Mutant by mutant: an antibody Fv against a GSKIP domain-containing protein

The feature that stands out at this site is a lone arginine, the only positively charged residue on a surface that otherwise offers serines, greasy side chains and several glutamates. The target is the GSKIP domain-containing protein from Polyporaceae, and the binder is an antibody Fv with a heavy and a light chain.

Target sequence: MSSPAYQQSEPSSFTREELERALIENSYGISSFELMSSSPLKATARVVLLEGEPIIISLTSRGPSEPPVDPDLDSETVFETLEQLLQTVSPQYESAKRNALLAKLEALASDST

Starting binder, heavy then light: VH: QVQLQESGPGLVAPSQSLSITCTVSGFSLILYIVNWVRQPPGKGLEWLGMINISDISKYNSALKSRLSISKDNSKSQVFLKMNSLHTDDTARYYCARSGAGSLDYWGQGTTVTVSS VL: DIVLTQSPASLSASVGETVTITCRASGNISKESAWYQQKQGKSPQLLVYYMDKLADGVPSRFSGSGSGTQYSLKINSLQPDDFGSYYCQHYYKFLYTFGGGTKLEIK

The two are predicted to dock like this:
């Protein structure tokens, strides 16, 4: 009658919501994203860059980071913002940000609502 | 309640163009990729292309010269256009959603027959 | 361009058996692979993504695994509802390709 309990990572409401919001705010600068399982102290997402490369982004109270390629050899770089991380790993990010700003300004100049 | 629904012409003559509209609900096109996939009768799945959240389209290299994918985020619609139809283009055409790759929700598909 | 070679093309098995379907990629796809089930006359449904993660609502008798360029779907203890077609897919770097499919039939 009763099923065995399966423990999966539960999303933390604060950390997960913060990572999701940051990714939504940067949707112009990425190809796609998908939130993954998270813990109360750490949220993660799989992000596909404009270049097509998938990366994992983690968010803790210290800030966003990309897990090291080899955790035994490399230390984790923590950025102050998701924008700084994206600027570092995605050569196309800056032009995408500029294009999004221009499109927003053009939309304000026309009644697009 | 994520939903996708394809709407297409049913029957189309060879050499003409195909236009199919995918209308989505329960999610936003600024957050999810939409893919087009077709399946000829009795055959497997063939990925046609997609449009990402940054409005960049990618296509199956074998079909790229005949395909165009666009969207209207405010109308929750994604459009597939295929030019220069052949009878081999007869298939069921699906739109499907992905967050970052896998196709987690599919429309019911619409059958397109290319025949005189 | 990455080619997916899916095998076998067809497979006959009895209820209660365990089957494995294999997909081989011509190049590295990281963990960016998925498996789909399609029953007669229906749309495909996602079973497994990111190599080994089950989609919501998929029974635990389904499992995905792989390493390098070879990926497998395993179905333990086949049920009558499991017969149909199965497709692998990769979704690495905007190169979205399906395998040729496997038709799983009741013996």
């Amino acid at each position: 009658m009763s099923s065995p309990a399966y423990q999966q990572s539960e999303p933390s409401s604060f950390t997960r919501e913060e990572l999701e919001r940051a990714l939504i705010e940067n949707s112009y600068g990425i190809s796609s994203f998908e939130l993954m399982s998270s813990s109360p102290l750490k949220a993660t997402a799989r992000v596909v860059l404009l270049e097509g490369e998938p990366i994992i982004i983690s968010l803790t109270s210290r800030g966003p980071s990309e897990p090291p390629v080899d955790p035994d050899l490399d230390s984790e770089t923590v950025f102050e913002t998701l924008e700084q991380l994206l600027q570092t790993v995605s050569p196309q990010y800056e032009s995408a940000k500029r294009n999004a700003l221009l499109a927003k300004l053009e939309a304000l100049a026309s009644d697009s609502t | 309640q994520v939903q996708l629904q394809e709407s297409g012409p049913g029957l189309v003559a060879p050499s003409q163009s195909l236009s199919i509209t995918c209308t989505v609900s329960g999610f936003s096109l600024i957050l999810y990729i939409v893919n087009w996939v077709r399946q000829p009768p009795g055959k497997g799945l063939e990925w046609l292309g997609m449009i990402n959240i940054s409005d960049i389209s990618k296509y199956n290299s074998a079909l790229k010269s005949r395909l165009s994918i666009s969207k209207d985020n405010s109308k929750s619609q994604v459009f597939l256009k295929m030019n220069s139809l052949h009878t081999d283009d007869t298939a069921r055409y699906y739109c499907a959603r992905s967050g970052a790759g896998s196709l987690d929700y599919w429309g019911q598909g619409t059958t397109v027959t290319v025949s005189s | 361009d990455i080619v997916l070679t899916q095998s076998p093309a067809s497979l006959s098995a009895s209820v209660g058996e365990t089957v494995t379907i294999t997909c081989r990629a011509s190049g590295n796809i990281s963990k960016e692979s998925a498996w789909y089930q399609q029953k007669q006359g229906k749309s495909p449904q996602l079973l497994v993504y990111y190599m080994d993660k089950l989609a919501d609502g998929v029974p635990s008798r389904f499992s995905g695994s792989g390493s390098g360029t070879q990926y497998s779907l395993k179905i333990n203890s086949l049920q009558p509802d499991d017969f149909g077609s199965y497709y692998c897919q990769h979704y690495y770097k905007f190169l979205y390709t399906f395998g040729g499919g496997t038709k799983l039939e009741i013996k």

Numbering is sequential along each chain, not an antibody scheme. The arginine is R46. Around it lie the strand S31 to E34, the turn through L50 and E51 into G52 and E53, and a helix end at S27 and Y28. All structures and outcomes here were computed from predicted interfaces; nothing was measured. Each mutant was compared with the baseline, meaning the best design so far.

1. Following heavy L31->D/S54->G/G101->A, the complex with the target was predicted to be less stable, so the baseline stayed. In the baseline, heavy L31 sat against target I24 and F33, and the heavy S54 side chain hydrogen-bonded to the backbone of S27, Y28 and I30. Heavy G101 had no lasting contact. The mutant's pose was too uncertain to read new contacts from. One likely problem is the aspartate, which would put a charge beside greasy I24 and F33, but the three mutations were not separated.

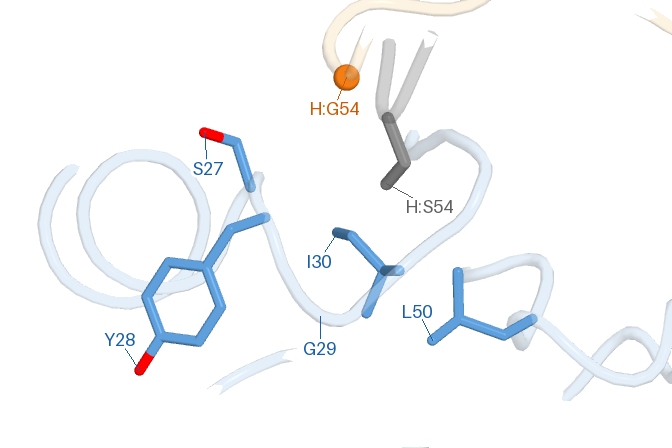
Close-up of heavy S54->G laid onto the earlier design's pose, with the old side chain gray, the new one orange and target residues S27, Y28, G29, I30 and L50 blue. Each close-up shows one of several predicted models, with close polar atoms joined by dashes; some don't hold up in repeat predictions, and the text doesn't count them.

2. Put simply, heavy A100->P with light Y91->R/Y92->L was predicted to make this binder stick to the target less tightly, and it was dropped. Heavy A100 had touched target F33 and hydrogen-bonded to R46 through its own backbone. Light Y91 lay against R46 and light Y92 against P54. No dependable pose came back. Light Y91->R probably hurt by placing one positive charge near another, R46, though the other two mutations may share the blame.

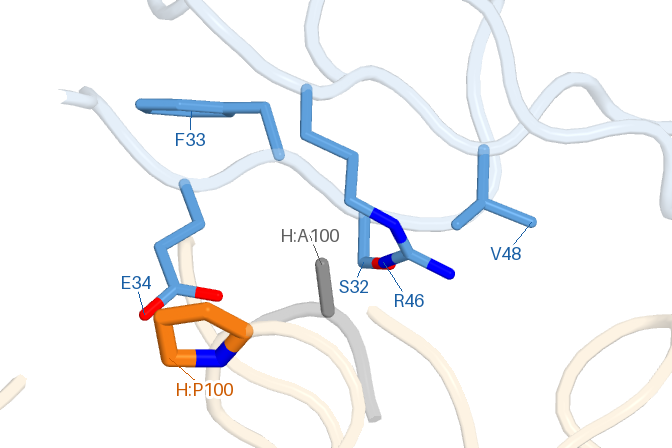
Close-up of heavy A100->P laid onto the earlier design's pose, with target residues S32, F33, E34, R46 and V48.

3. Our model estimated that heavy I53->V/A100->D with light F94->N diminished binding, and the baseline was kept. Heavy I53 had nestled among S27, I30, S31 and S32, with a backbone-to-backbone hydrogen bond to S31. Light F94 had covered S31, V48, L50 and G52. The replacement contacts could not be placed reliably. Asparagine is smaller and more polar than phenylalanine, so it probably covered V48 and L50 poorly, but this trio cannot show which change mattered most.

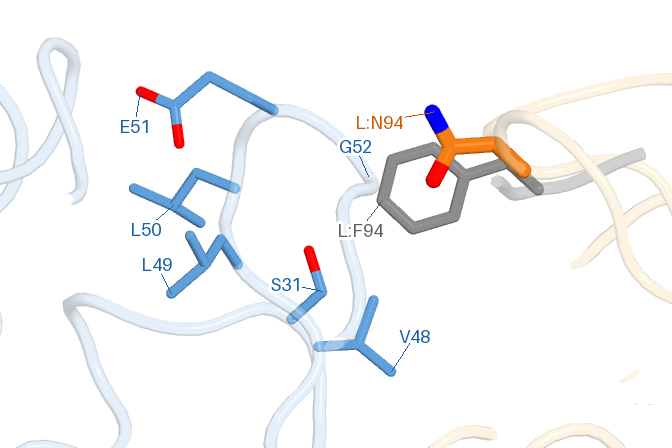
Close-up of light F94->N laid onto the earlier design's pose, with target residues S31, V48, L49, L50, E51 and G52.

4. Consider light K93->N, a single mutation. Relative to the baseline, the predicted affinity of this binder for the target was lowered, and the mutation was not kept. Light K93 had lain on G52 and E53 and formed a salt bridge with E53. Asparagine carries no charge, so losing that attraction is the likely reason, although the mutant's own pose was unclear.

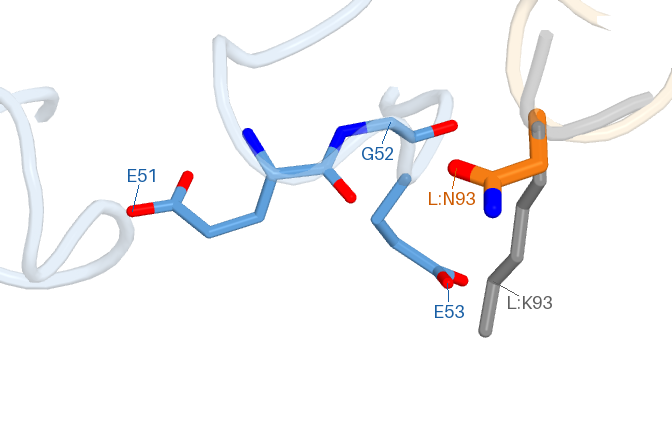
Close-up of light K93->N laid onto the earlier design's pose, with target residues E51, G52 and E53.

5. Following heavy L31->Q/I53->D/S54->E, the complex was expected to be less stable, and the baseline did not move. All three positions had been in contact: L31 with I24 and F33, I53 with the S27 to S32 stretch, and S54 with the backbone of S27, Y28 and I30. The model offered no trustworthy new arrangement. Putting a charge at I53, where a greasy side chain had met I30, probably counted against it, but the effects are entangled.

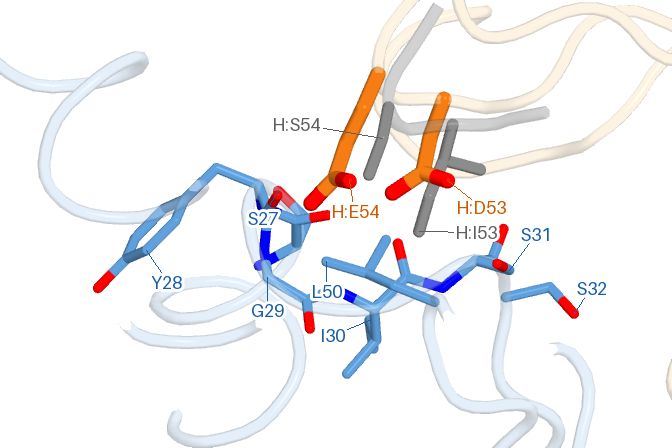
Close-up of heavy S54->E and I53->D laid onto the earlier design's pose, with target residues S27, Y28, G29, I30, S31, S32 and L50.

6. Put simply, heavy S54->D/A100->P with light Y50->H/F94->V was predicted to make the binder hold the target less tightly, so it was set aside. Light Y50 had rested on R46, while the other three positions had the contacts already described. Where the new side chains would go stayed unresolved. Valine is smaller than phenylalanine and probably covered less of the S31, V48, L50 and G52 patch. That is only one candidate among four mutations.

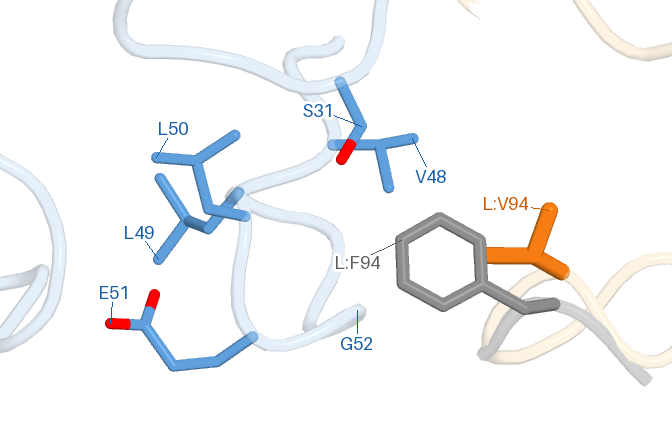
Close-up of light F94->V laid onto the earlier design's pose, with target residues S31, V48, L49, L50, E51 and G52.

7. Our model estimated that heavy L31->M/S54->P with light E32->G/Y50->R diminished binding, and none of it was carried forward. Light E32 had made a salt bridge with R46 and touched P54. Glycine removes that negative charge, and light Y50->R adds a positive one near R46, so the electrostatics probably turned unfavorable. The pose was not clear enough to confirm this, or to judge the milder L31->M.

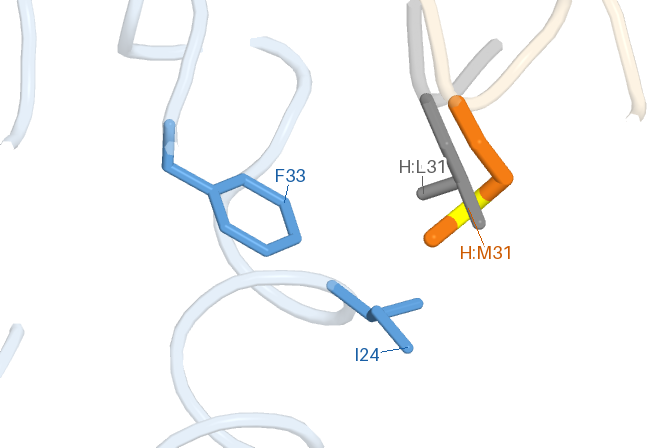
Close-up of heavy L31->M laid onto the earlier design's pose, with target residues I24 and F33.

8. Consider heavy I33->W/N52->R with light Y91->P/Y92->F. Relative to the baseline, the predicted affinity was lowered, and the baseline stood. Heavy I33 had sat on S32, and heavy N52 had both touched and hydrogen-bonded to S31. Tryptophan and arginine are much larger than the residues they replaced, so crowding near the two serines is plausible. With no settled pose, it remains a guess.

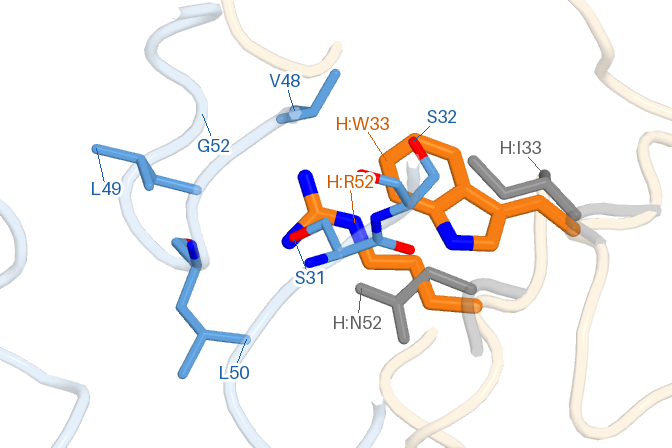
Close-up of heavy I33->W and N52->R laid onto the earlier design's pose, with target residues S31, S32, V48, L49, L50 and G52.

9. Following heavy D55->S/G99->Q with light Y91->G, the complex was predicted to be more stable, and this mutant became the new baseline. The whole pose shifted. Heavy Q99 only grazed Y6, Q7 and E34, where G99 had given a backbone hydrogen bond to S32, and light G91 lost the contact with R46. Heavy S54 gained contact with Y28 but lost its hydrogen bonds to S27 and Y28, and heavy A100 left F33. Heavy position 55 had no steady contact before or after. These contacts do not explain the gain.

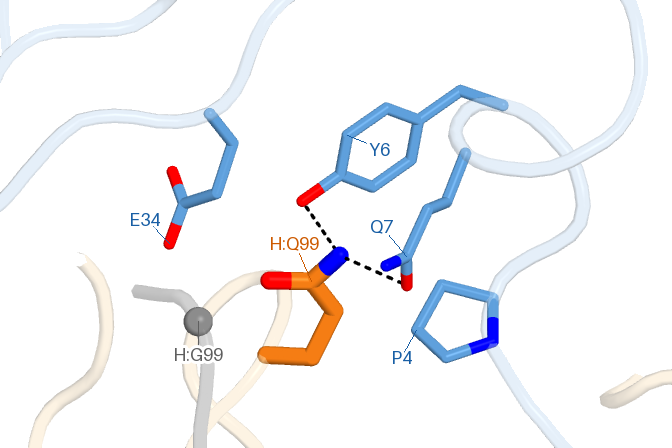
Close-up of heavy G99->Q, with the old binder laid onto the new pose and target residues P4, Y6, Q7 and E34.

10. Put simply, light F94->Y alone was predicted to make the binder stick to the target far less tightly, and it was rejected. In the shifted baseline, light F94 touched S31 and G52. Tyrosine keeps the aromatic ring and adds a hydroxyl, which may have been poorly accommodated in that pose. No confident new contacts were available to test the idea.

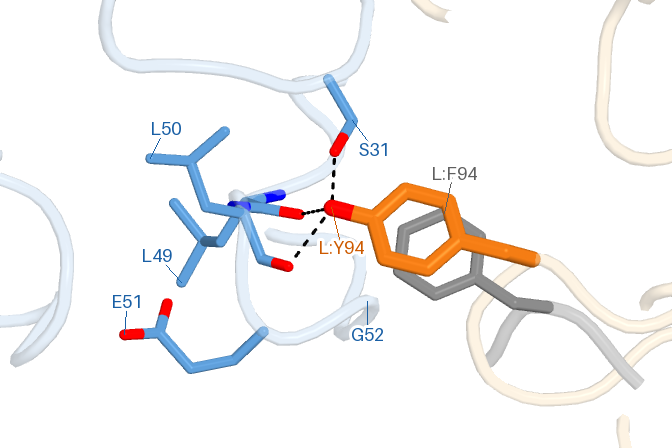
Close-up of light F94->Y, with target residues S31, L49, L50, E51 and G52.

11. Our model estimated that heavy N52->S/L103->F with light F94->Y diminished binding by a large margin, so the baseline held. Heavy N52 had contacted and hydrogen-bonded to S31, while heavy L103 had no steady contact. Light F94->Y had already failed alone in this background, so it probably contributed here. The pose was again unreliable, and the two heavy mutations cannot be judged separately.

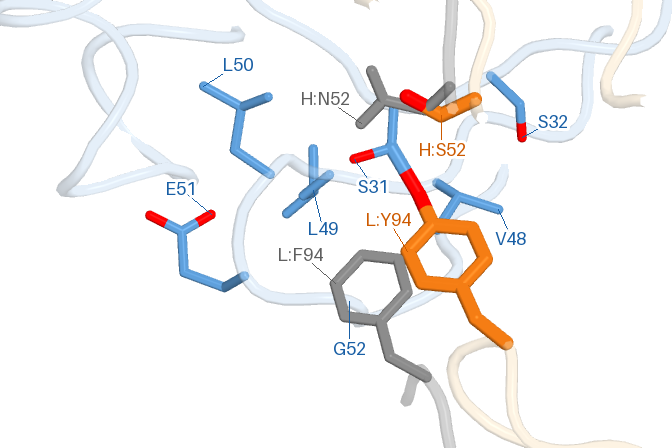
Close-up of light F94->Y and heavy N52->S, with target residues S31, S32, V48, L49, L50, E51 and G52.

12. Consider light L95->P, another single mutation. Relative to the baseline, the predicted affinity was raised, and it became the new baseline. Position 95 had no steady target contact before or after, so any benefit was indirect. The pose moved: heavy S54 regained hydrogen bonds to the backbone of S27 and Y28, and heavy K58 gained one to Q92. Contacts from heavy L31 to F33 and from heavy I53 to I30 were lost, as was the S54 bond to I30. Proline's restricted backbone may have favored the new arrangement.

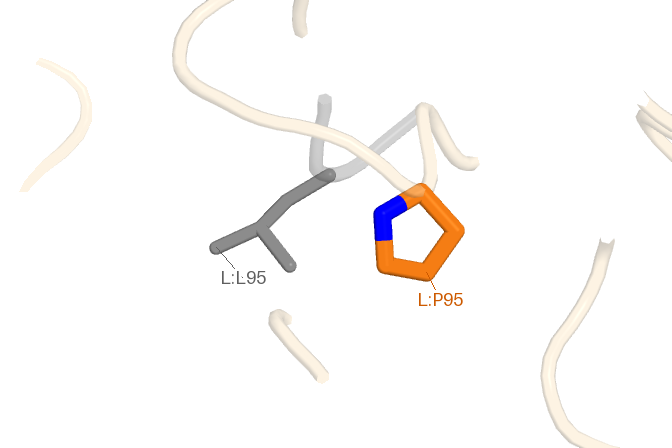
Close-up of light L95->P, with the old binder laid onto the new pose and no target residue close enough to be drawn.

13. Following heavy S54->G/S102->P with light K31->T, the complex was predicted to be far more stable, and all three mutations were carried forward. Heavy G54 gave up the serine's hydrogen bonds to S27 and Y28 and merely brushed S27. Heavy 102 and light 31 had no steady contact in either version. Meanwhile heavy I53 gained contact with I30 and F33, and light Y50 gained a hydrogen bond to R46. The smaller glycine may have made room for I53, but no variant isolated it.

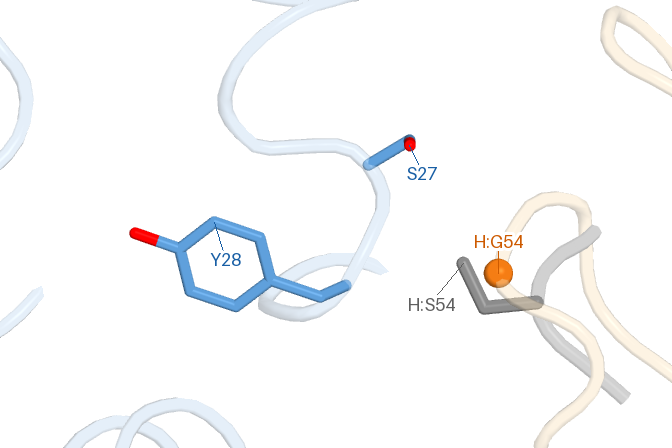
Close-up of heavy S54->G, with target residues S27 and Y28.

14. Put simply, heavy I33->Y/Q99->K with light E32->F was predicted to make the binder hold on far less tightly, and the baseline stayed. Heavy Q99 was by now well engaged: its backbone hydrogen-bonded to S32, its side chain to the backbone of F33, and it touched F33 and E34. Heavy I33 lay on S31 and S32. Light E32 paired with R46, and phenylalanine cannot replace that charge, which is a likely part of the loss. The mutant's pose was not dependable.

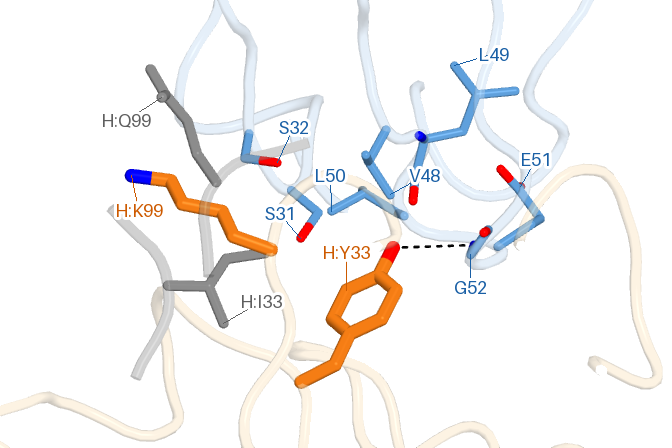
Close-up of heavy Q99->K and I33->Y, with target residues S31, S32, V48, L49, L50, E51 and G52.

15. Our model estimated that heavy I33->V/A100->R with light G91->A/Y92->A diminished binding, and the baseline was retained. This pose was readable. Heavy R100 gained a salt bridge with E34 but lost the A100 backbone hydrogen bond and contact with R46. Heavy V33 touched S31 and S32 only lightly, light A92 lost its backbone hydrogen bond to E53, and heavy N52 lost its bond to S31. Light 91 changed little. A hydrogen bond from heavy K58 to the backbone of L50 appeared. The new charge pair probably did not repay the losses.

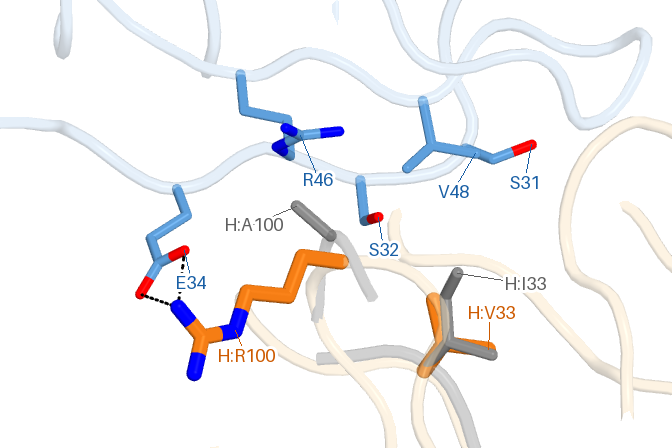
Close-up of heavy A100->R and I33->V, with target residues S31, S32, E34, R46 and V48.

16. Consider heavy N52->S/S57->A with light Y50->L/F94->Y. Relative to the baseline, the predicted affinity was raised, making this the new baseline. Light Y94 kept the phenylalanine's contacts with target L50, E51 and G52 and its backbone hydrogen bond to E51, and added a hydrogen bond to S31. Heavy S52 still touched S31 without N52's hydrogen bond, light L50 barely reached R46, and heavy 57 had no steady contact. Heavy I56 gained target L50 and light Y96 gained G52. Tyrosine's added polar group probably helped here, unlike in the earlier background, though four mutations came together.

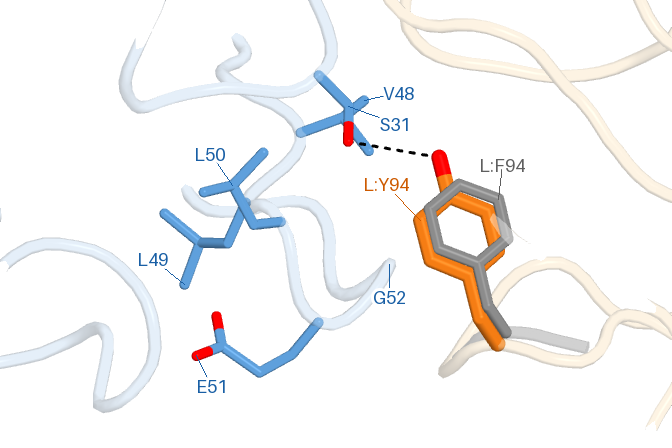
Close-up of light F94->Y, with target residues S31, V48, L49, L50, E51 and G52.

17. Following heavy K58->Q with light Y92->F/Y94->S, the complex was predicted to be less stable, and the baseline was kept. Light S94 lost the hydrogen bonds to S31 and E51 and only skimmed E51 and G52. Light F92 lost its backbone hydrogen bond to E53, and heavy Q58 swapped its bond to Q92 for one to the backbone of L50. Serine is probably too small to replace tyrosine at light 94, but the shares are unknown.

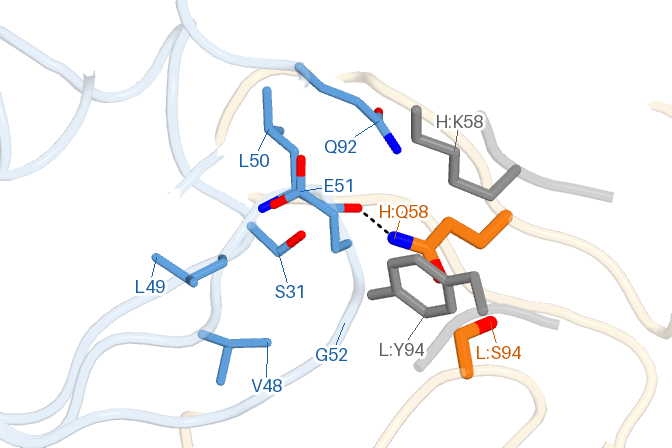
Close-up of light Y94->S and heavy K58->Q, with target residues S31, V48, L49, L50, E51, G52 and Q92.

The overall best was therefore the mutant from paragraph 16, predicted to bind far better than the start.

Final binder, heavy then light: VH: QVQLQESGPGLVAPSQSLSITCTVSGFSLILYIVNWVRQPPGKGLEWLGMISIGSIAKYNSALKSRLSISKDNSKSQVFLKMNSLHTDDTARYYCARSQAGPLDYWGQGTTVTVSS VL: DIVLTQSPASLSASVGETVTITCRASGNISTESAWYQQKQGKSPQLLVYLMDKLADGVPSRFSGSGSGTQYSLKINSLQPDDFGSYYCQHGYKYPYTFGGGTKLEIK

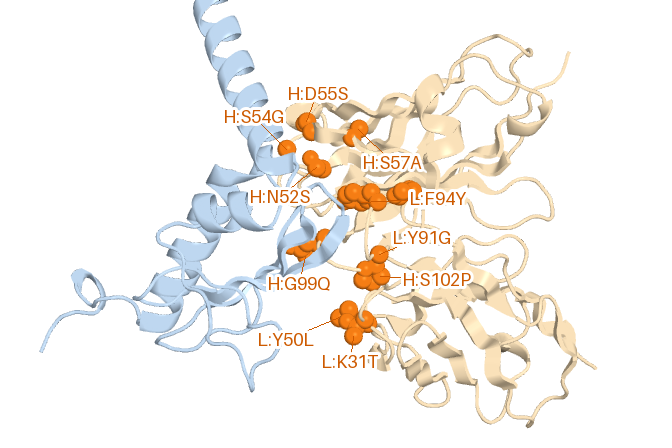
The whole final complex, with the target pale blue, the binder pale orange and the side chains that differ from the start shown as orange spheres.

So what does this target want? The predictions favor a negative charge at light E32 to pair with R46; both mutants that removed it lost, though always in company. They favor a greasy, mid-sized residue at heavy I53 and I33 against the S31 to F33 strand, and a small one at heavy A100, where proline, aspartate and arginine all came in losing groups. Heavy Q99 suits S32, F33 and E34 in the final pose, and lysine there fell in a losing group. Light 94 wants a large aromatic: asparagine, valine and serine all appeared in losing mutants, while tyrosine failed in one background and was part of a gain in another. Tyrosine at light 92 and lysine at heavy 58 are also worth keeping. Light K93->N lost by itself, so the lysine is the safer choice, although it is not among the main contacts of the final pose. Avoid adding positive charge beside R46 or charge beside I24, I30 and F33. Finally, retest mutations once the pose changes, and don't ignore positions without contacts: light L95->P was predicted to help on its own.